# Minibinder design against a DUF1499 domain-containing protein

The target was a DUF1499 domain-containing protein from a Gammaproteobacteria bacterium.

Target sequence: MAQSNSFAKTPQLKACPDSPNCVSSMASGSHAIEPFQLIIDPEEGWQKIISTLSGMERIRIIRSDNETVHAEATSLIFRFVDDIDLVLNEEKKRIDIRSASRTGYSDFGVNRQRIEKLRALLRLAKIVQ

Starting binder: ETQSEREKRMEPVFVPLALKQVRELGKTDPTFDVDAGLDEIEEMIDAFEESIKALEAEEAAAQ

The two are predicted to dock like this:
């Protein structure tokens, strides 16, 4: 009884809504985006990914732990907020991704572009495939 | 109507609105960096064009 909530929930990414302003590595079709595949030690890679993400323009880390990150990206012009969620699977050396706008219908491809920009930085740093 | 055709109708709408917003912020907010705002518009246009190309490629492959 002393630790009734000591078990962490299995991390999950929310499903994408029908609107085209969401990409997810767990989704299919036009929402689909490739996960990150680590090529280094997962614990080391995870910390480097968090550091890289936090260094991108107008991105703020809201919560992070050993398996999950939630960050926010804001538009300079419109101040819209996009949510970025990453979930680490250490066993598979895989990071699942969701990037989605809070409002509006179309994001004009921005959520996908942001994740691919992050992927390019991580690939250059030899952290992911 | 394809998804790419629907999305294309948004470009003549969002680009002028974004330019107007940058202009207004430049007039009313002395801390607003107009050049950074214009750079964001360029990034949005680039993202949009890449998104449309990807949709068009998928639609062509499905035919």

All structures and binding effects described here were computed, and none was measured.

Variant 1. G37D was computed to be strongly unfavorable. G37, in the binder's second helix, had only grazed target L76 and I77, and with aspartate no reliable binding pose emerged. A charged side chain may have been hard to fit beside these hydrophobic residues.

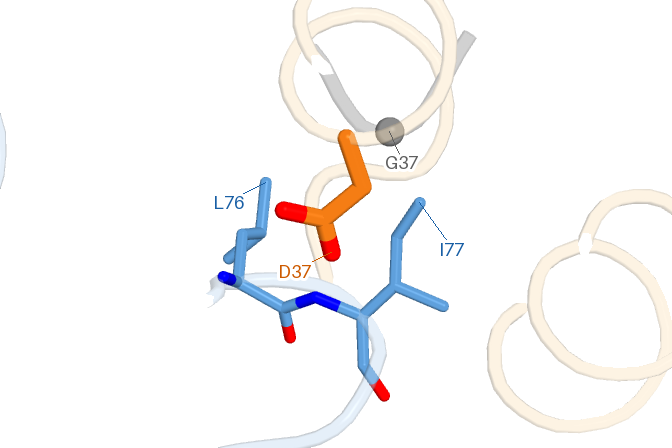
G37D laid onto the earlier design's pose near target L76 and I77, with the old side chain gray, the new one orange and target residues blue. Dashes in these pictures mark polar contacts in a single prediction; the discussion ignores those that don't recur across predictions.

Variant 2. A47N came out behind in the prediction. The alanine, also in the second helix, had rested against target G109, V110 and Q113. The asparagine variant could not be placed with confidence, perhaps because this spot had little room for a larger group.

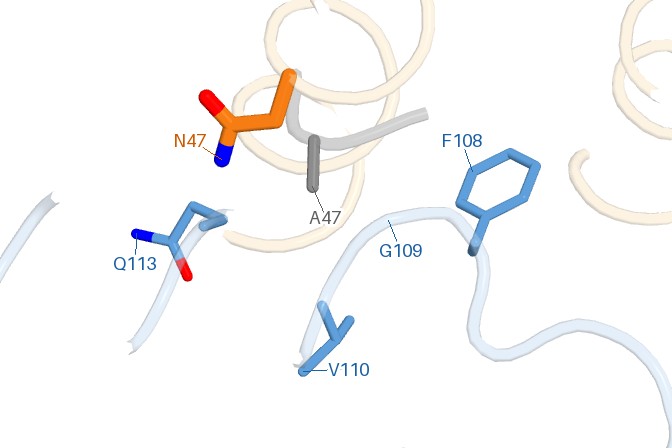
A47N with target F108, G109, V110 and Q113.

Variant 3. The swap E40G was predicted to be highly deleterious. Binder E40 had formed a salt bridge with target R58, hydrogen-bonded to S75 and the backbone of L76 and I77, and packed against S75 through I77. Glycine offered no side chain for this network, and the pose became uncertain.

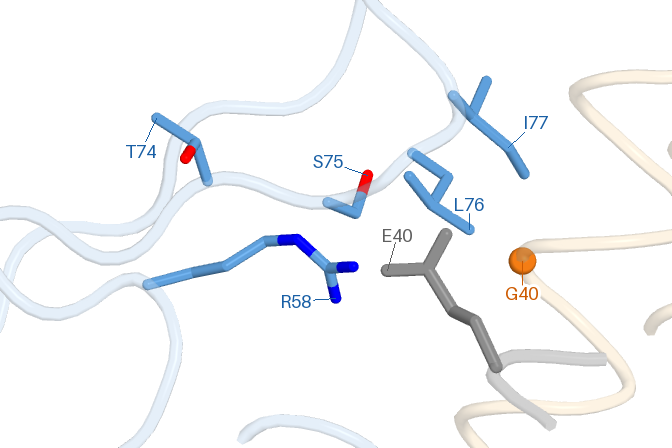
E40G with target R58 and T74 through I77.

Variant 4. G37S was computed to be unfavorable, though less so than aspartate. Glycine's light touch on target L76 and I77 again gave way to an uncertain pose, suggesting that even a small polar side chain fitted poorly here.

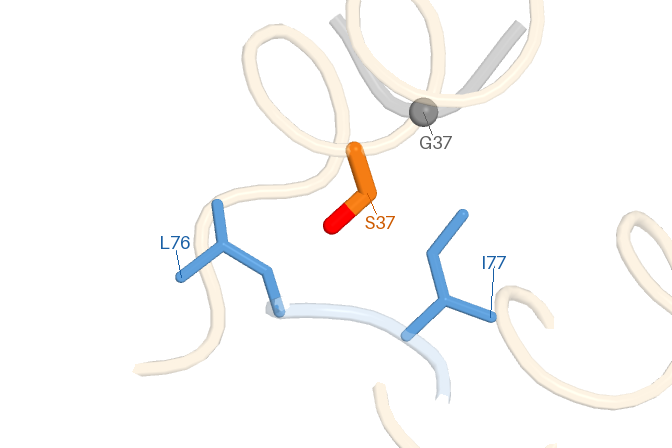
G37S beside target L76 and I77.

Variant 5. With A47L, the binder came out behind in the prediction. Alanine's fit against target G109, V110 and Q113 was not replaced by any dependable arrangement. Since polar asparagine and hydrophobic leucine both fared worse, size was the likelier problem.

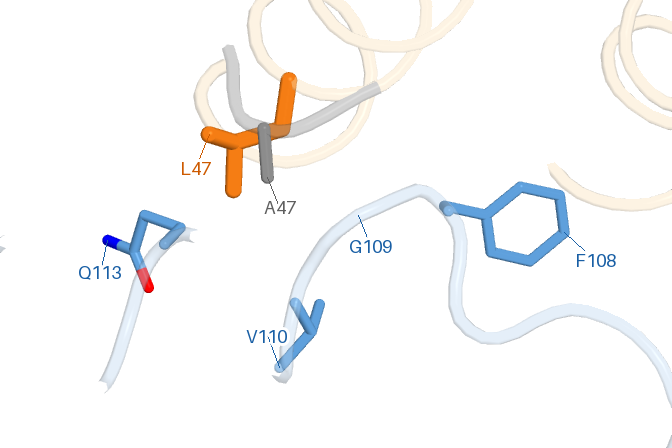
A47L with target F108, G109, V110 and Q113.

Variant 6. F32V was predicted to be deleterious. From the loop between the binder's helices, F32 had packed on target L76. Valine left the pose unresolved, plausibly because it was too short to cover that leucine.

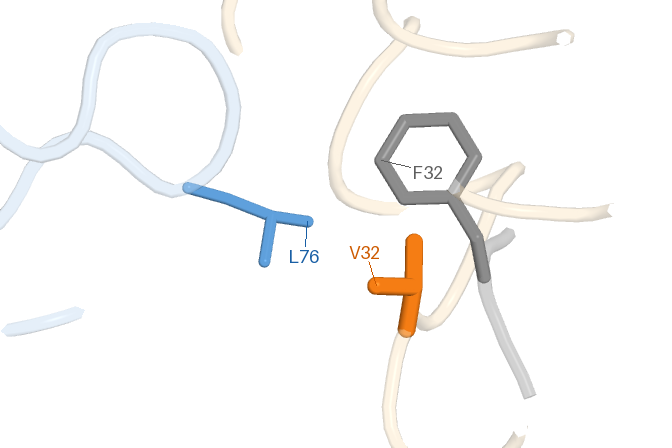
F32V next to target L76.

Variant 7. Q3L, near the start of the first helix, was computed to be unfavorable. Glutamine had brushed target P20 and Y105, whereas leucine brushed S30. Binder E43 gained a backbone hydrogen bond with target Q113, but the binder lost E40's salt bridge to R58 and M44's packing on F108. Those distant losses may have mattered more than the local change.

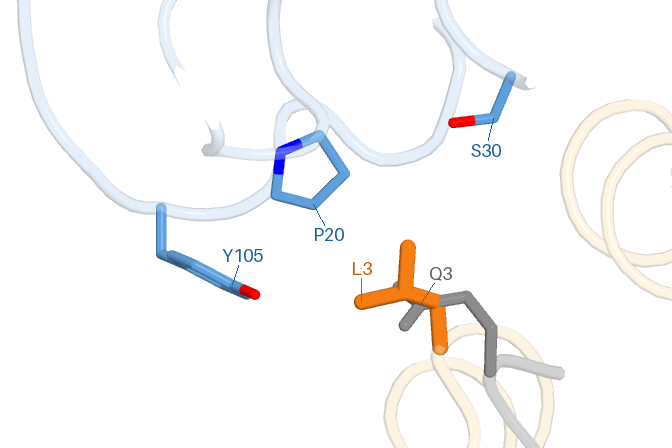
Q3L with target P20, S30 and Y105.

Variant 8. E40F came out far behind in the prediction. A ring could not reproduce glutamate's salt bridge to target R58 or its hydrogen bonds along S75 through I77, and no trustworthy pose was found. Together with the glycine result, this pointed to a need for polar bonding that bulk could not meet.

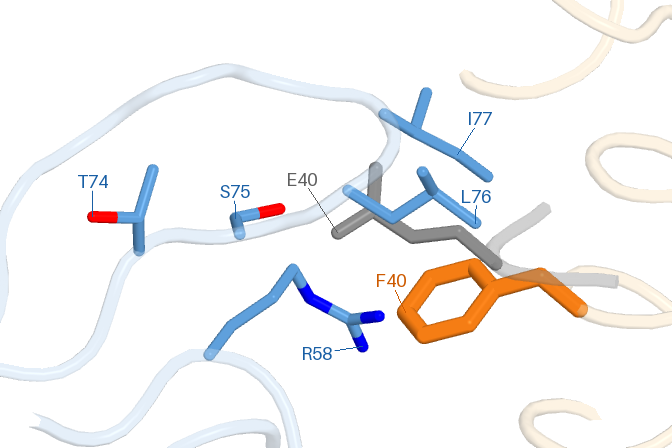
E40F with target R58 and T74 through I77.

Variant 9. The prediction for A18L was unfavorable. A18, in the first helix, had packed on target F78, while the leucine variant had no well-defined placement. Its branched side chain may have fitted awkwardly there.

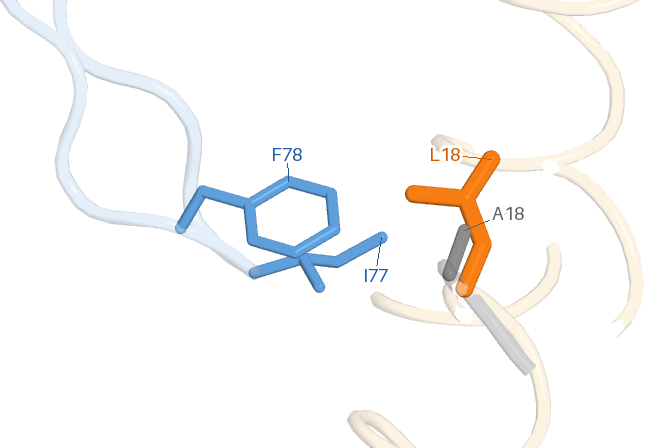
A18L facing target I77 and F78.

Variant 10. F48W was predicted to be neutral. In the second helix, tryptophan kept phenylalanine's packing on target F108 and the backbone-to-backbone hydrogen bond with it, so either ring seemed to serve. Binder E43 also gained its bond with target Q113. The starting binder remained the working design.

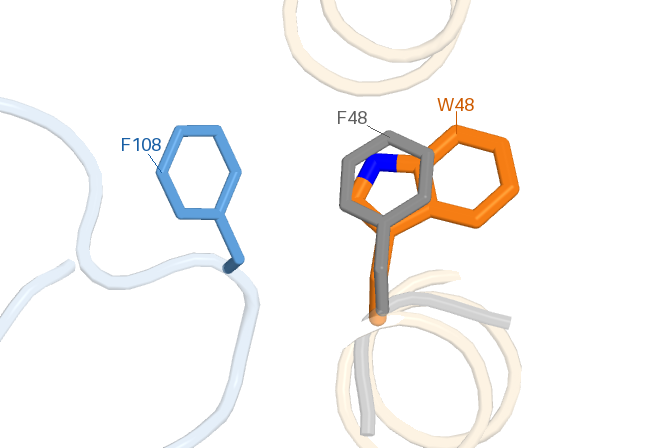
F48W against target F108.

Variant 11. A18M was computed to be strongly favorable and became the working design. Methionine packed on target I77, where alanine had met F78. Binder E43 gained the backbone hydrogen bond with target Q113, while binder E7 and E40 lost hydrogen bonds to S106 and S75, respectively. A flexible, unbranched chain may have settled against this hydrophobic loop in a way leucine could not.

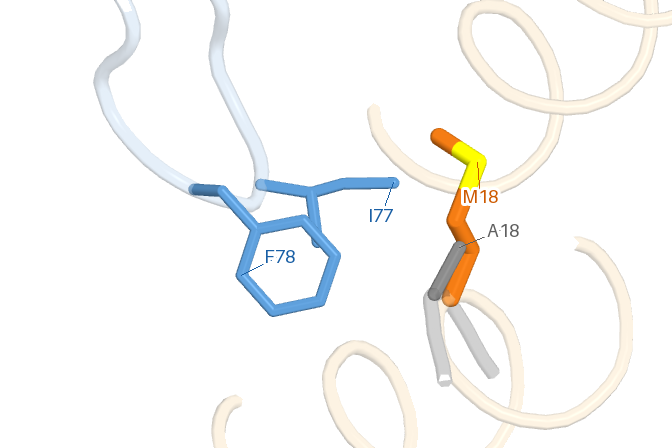
A18M facing target I77 and F78.

Variant 12. M18Y came out far behind the working design in the prediction, so methionine stayed. Tyrosine packed on target F78 as well as I77, binder L25 picked up I77, and binder E40 regained its hydrogen bond to S75. These added contacts did not explain the drop, though a rigid ring may have suited the site less well than a pliable chain.

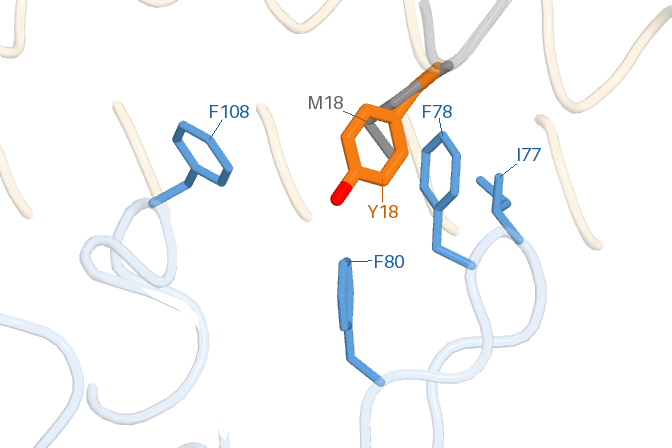
M18Y with target I77, F78, F80 and F108.

Variant 13. F14M was predicted to be beneficial and joined M18 in the working design. Both the old and new side chains packed on target F108 from the first helix, and binder E7 recovered its hydrogen bond to target S106. Methionine's flexibility may have let the helix sit more comfortably.

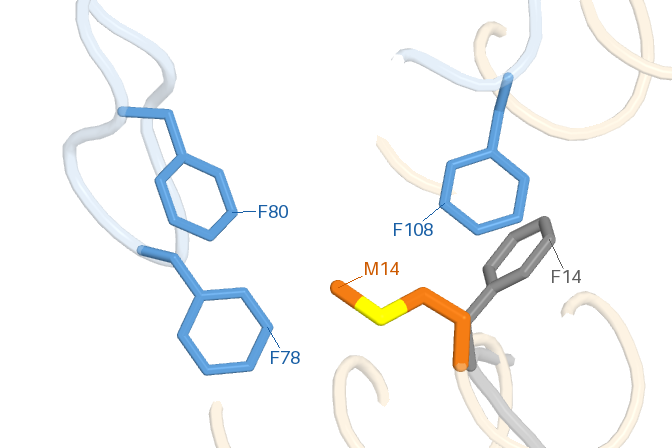
F14M with target F78, F80 and F108.

Variant 14. S51A was computed to be strongly unfavorable. Serine and alanine alike only skimmed target G109 from the second helix. Elsewhere, binder Q21 and E40 gained hydrogen bonds to the I77 backbone and S75, respectively, and binder M44 gained packing on F78. However, binder R6 lost its hydrogen bond to Y105, and M10 lost its packing on S106 and F108. A weaker hold by the first helix on that target loop was a possible cause.

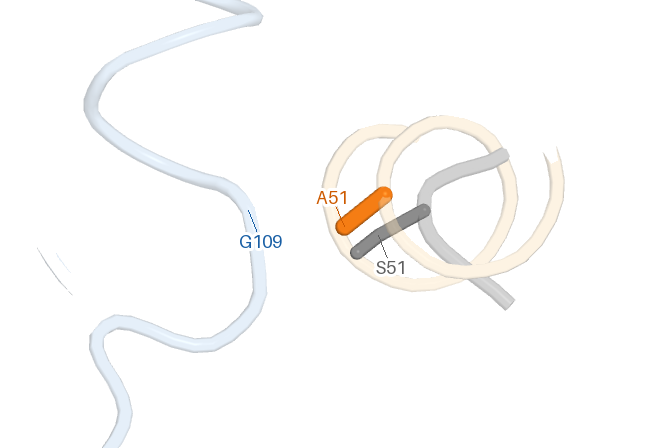
S51A near target G109.

Variant 15. E11F came out ahead in the prediction and was carried forward with M14 and M18. Glutamate, in the first helix, had made only marginal contact with target F108, whereas phenylalanine packed on it. Binder E7 also gained packing on F108, although M10 lost contact with S106. An aromatic ring probably made a better neighbor for F108 than a charged group.

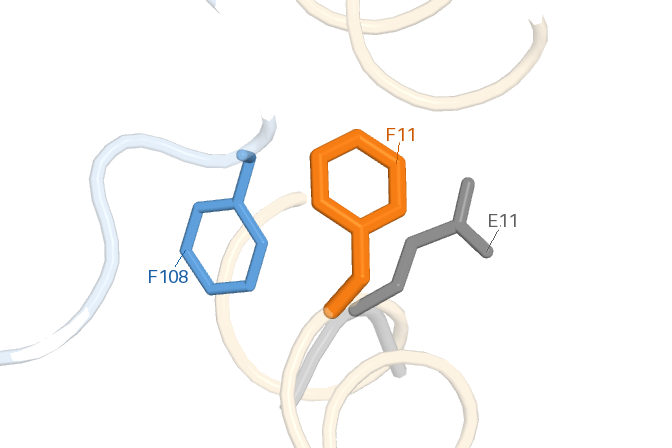
E11F against target F108.

Variant 16. S51A, now in the presence of F11, was predicted to be neutral and was not kept. Either residue lightly touched target F108 and G109, and the only loss was binder E7's packing on F108. F11 may have steadied the first helix enough to tolerate a swap that had previously been costly.

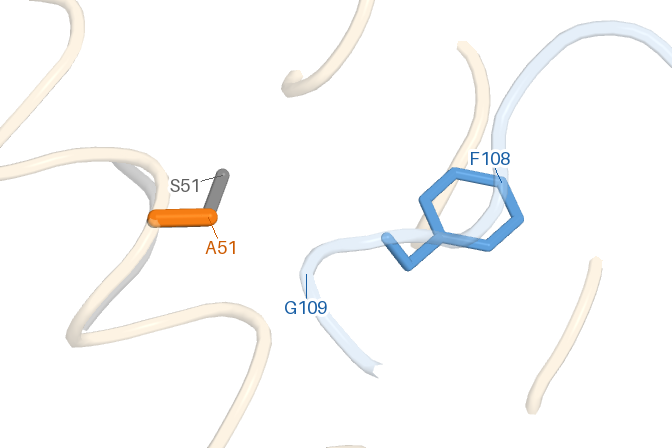
S51A near target F108 and G109.

Variant 17. Q3E made no appreciable difference in the prediction, and the working design kept Q3. Glutamate packed on target P20 just as the similarly shaped glutamine did, so the added charge seemed to matter little.

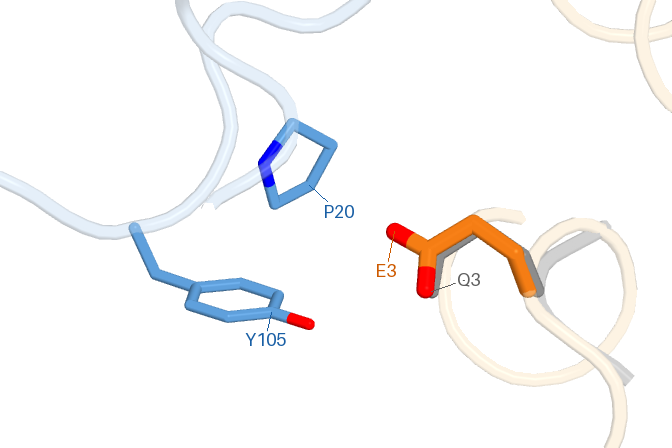
Q3E with target P20 and Y105.

The best design overall carried E11F, F14M and A18M, all in the first helix. It came out far ahead of the starting binder in the prediction, with a confidently modelled interface.

Final binder: ETQSEREKRMFPVMVPLMLKQVRELGKTDPTFDVDAGLDEIEEMIDAFEESIKALEAEEAAAQ

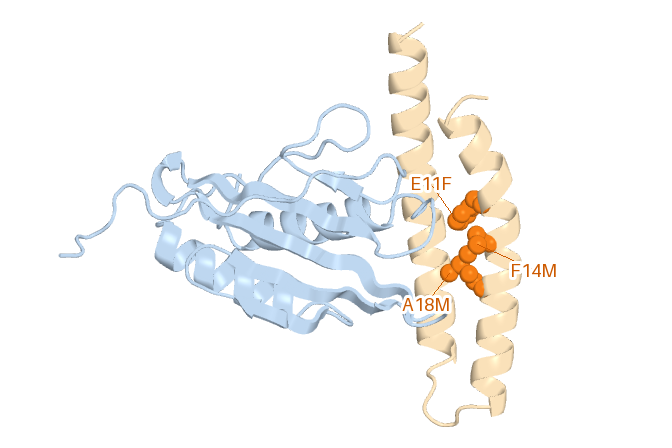
The final complex, with the target pale blue, the binder pale orange and side chains that differ from the start as orange spheres.

The predictions favored hydrophobic coverage of two target loops. Target F108 was surrounded by binder E7, M10, F11, M14, M44 and F48. Here phenylalanine was preferred to glutamate at 11 and methionine to phenylalanine at 14, while 48 accepted phenylalanine or tryptophan. Target L76, I77 and F78 were covered by binder M18, Q21, V22, F32 and I41. Flexible methionine was the best residue tried at 18, and the large ring at 32 was preferred to valine.

The main polar anchor in the models was binder E40, which paired with target R58 and bonded to the L76 and I77 backbone. Binder R6, E7 and E43 added polar links to target Y105, S106 and K117, respectively, though these positions were not varied. Small residues were favored at the close approaches: glycine at binder position 37 and alanine at 47.

The predictions argued against enlarging 37 or 47, giving up the glutamate at 40, placing leucine or tyrosine at 18, and using leucine at 3. Serine was the safer choice at 51, where the computed cost of alanine depended on the rest of the binder.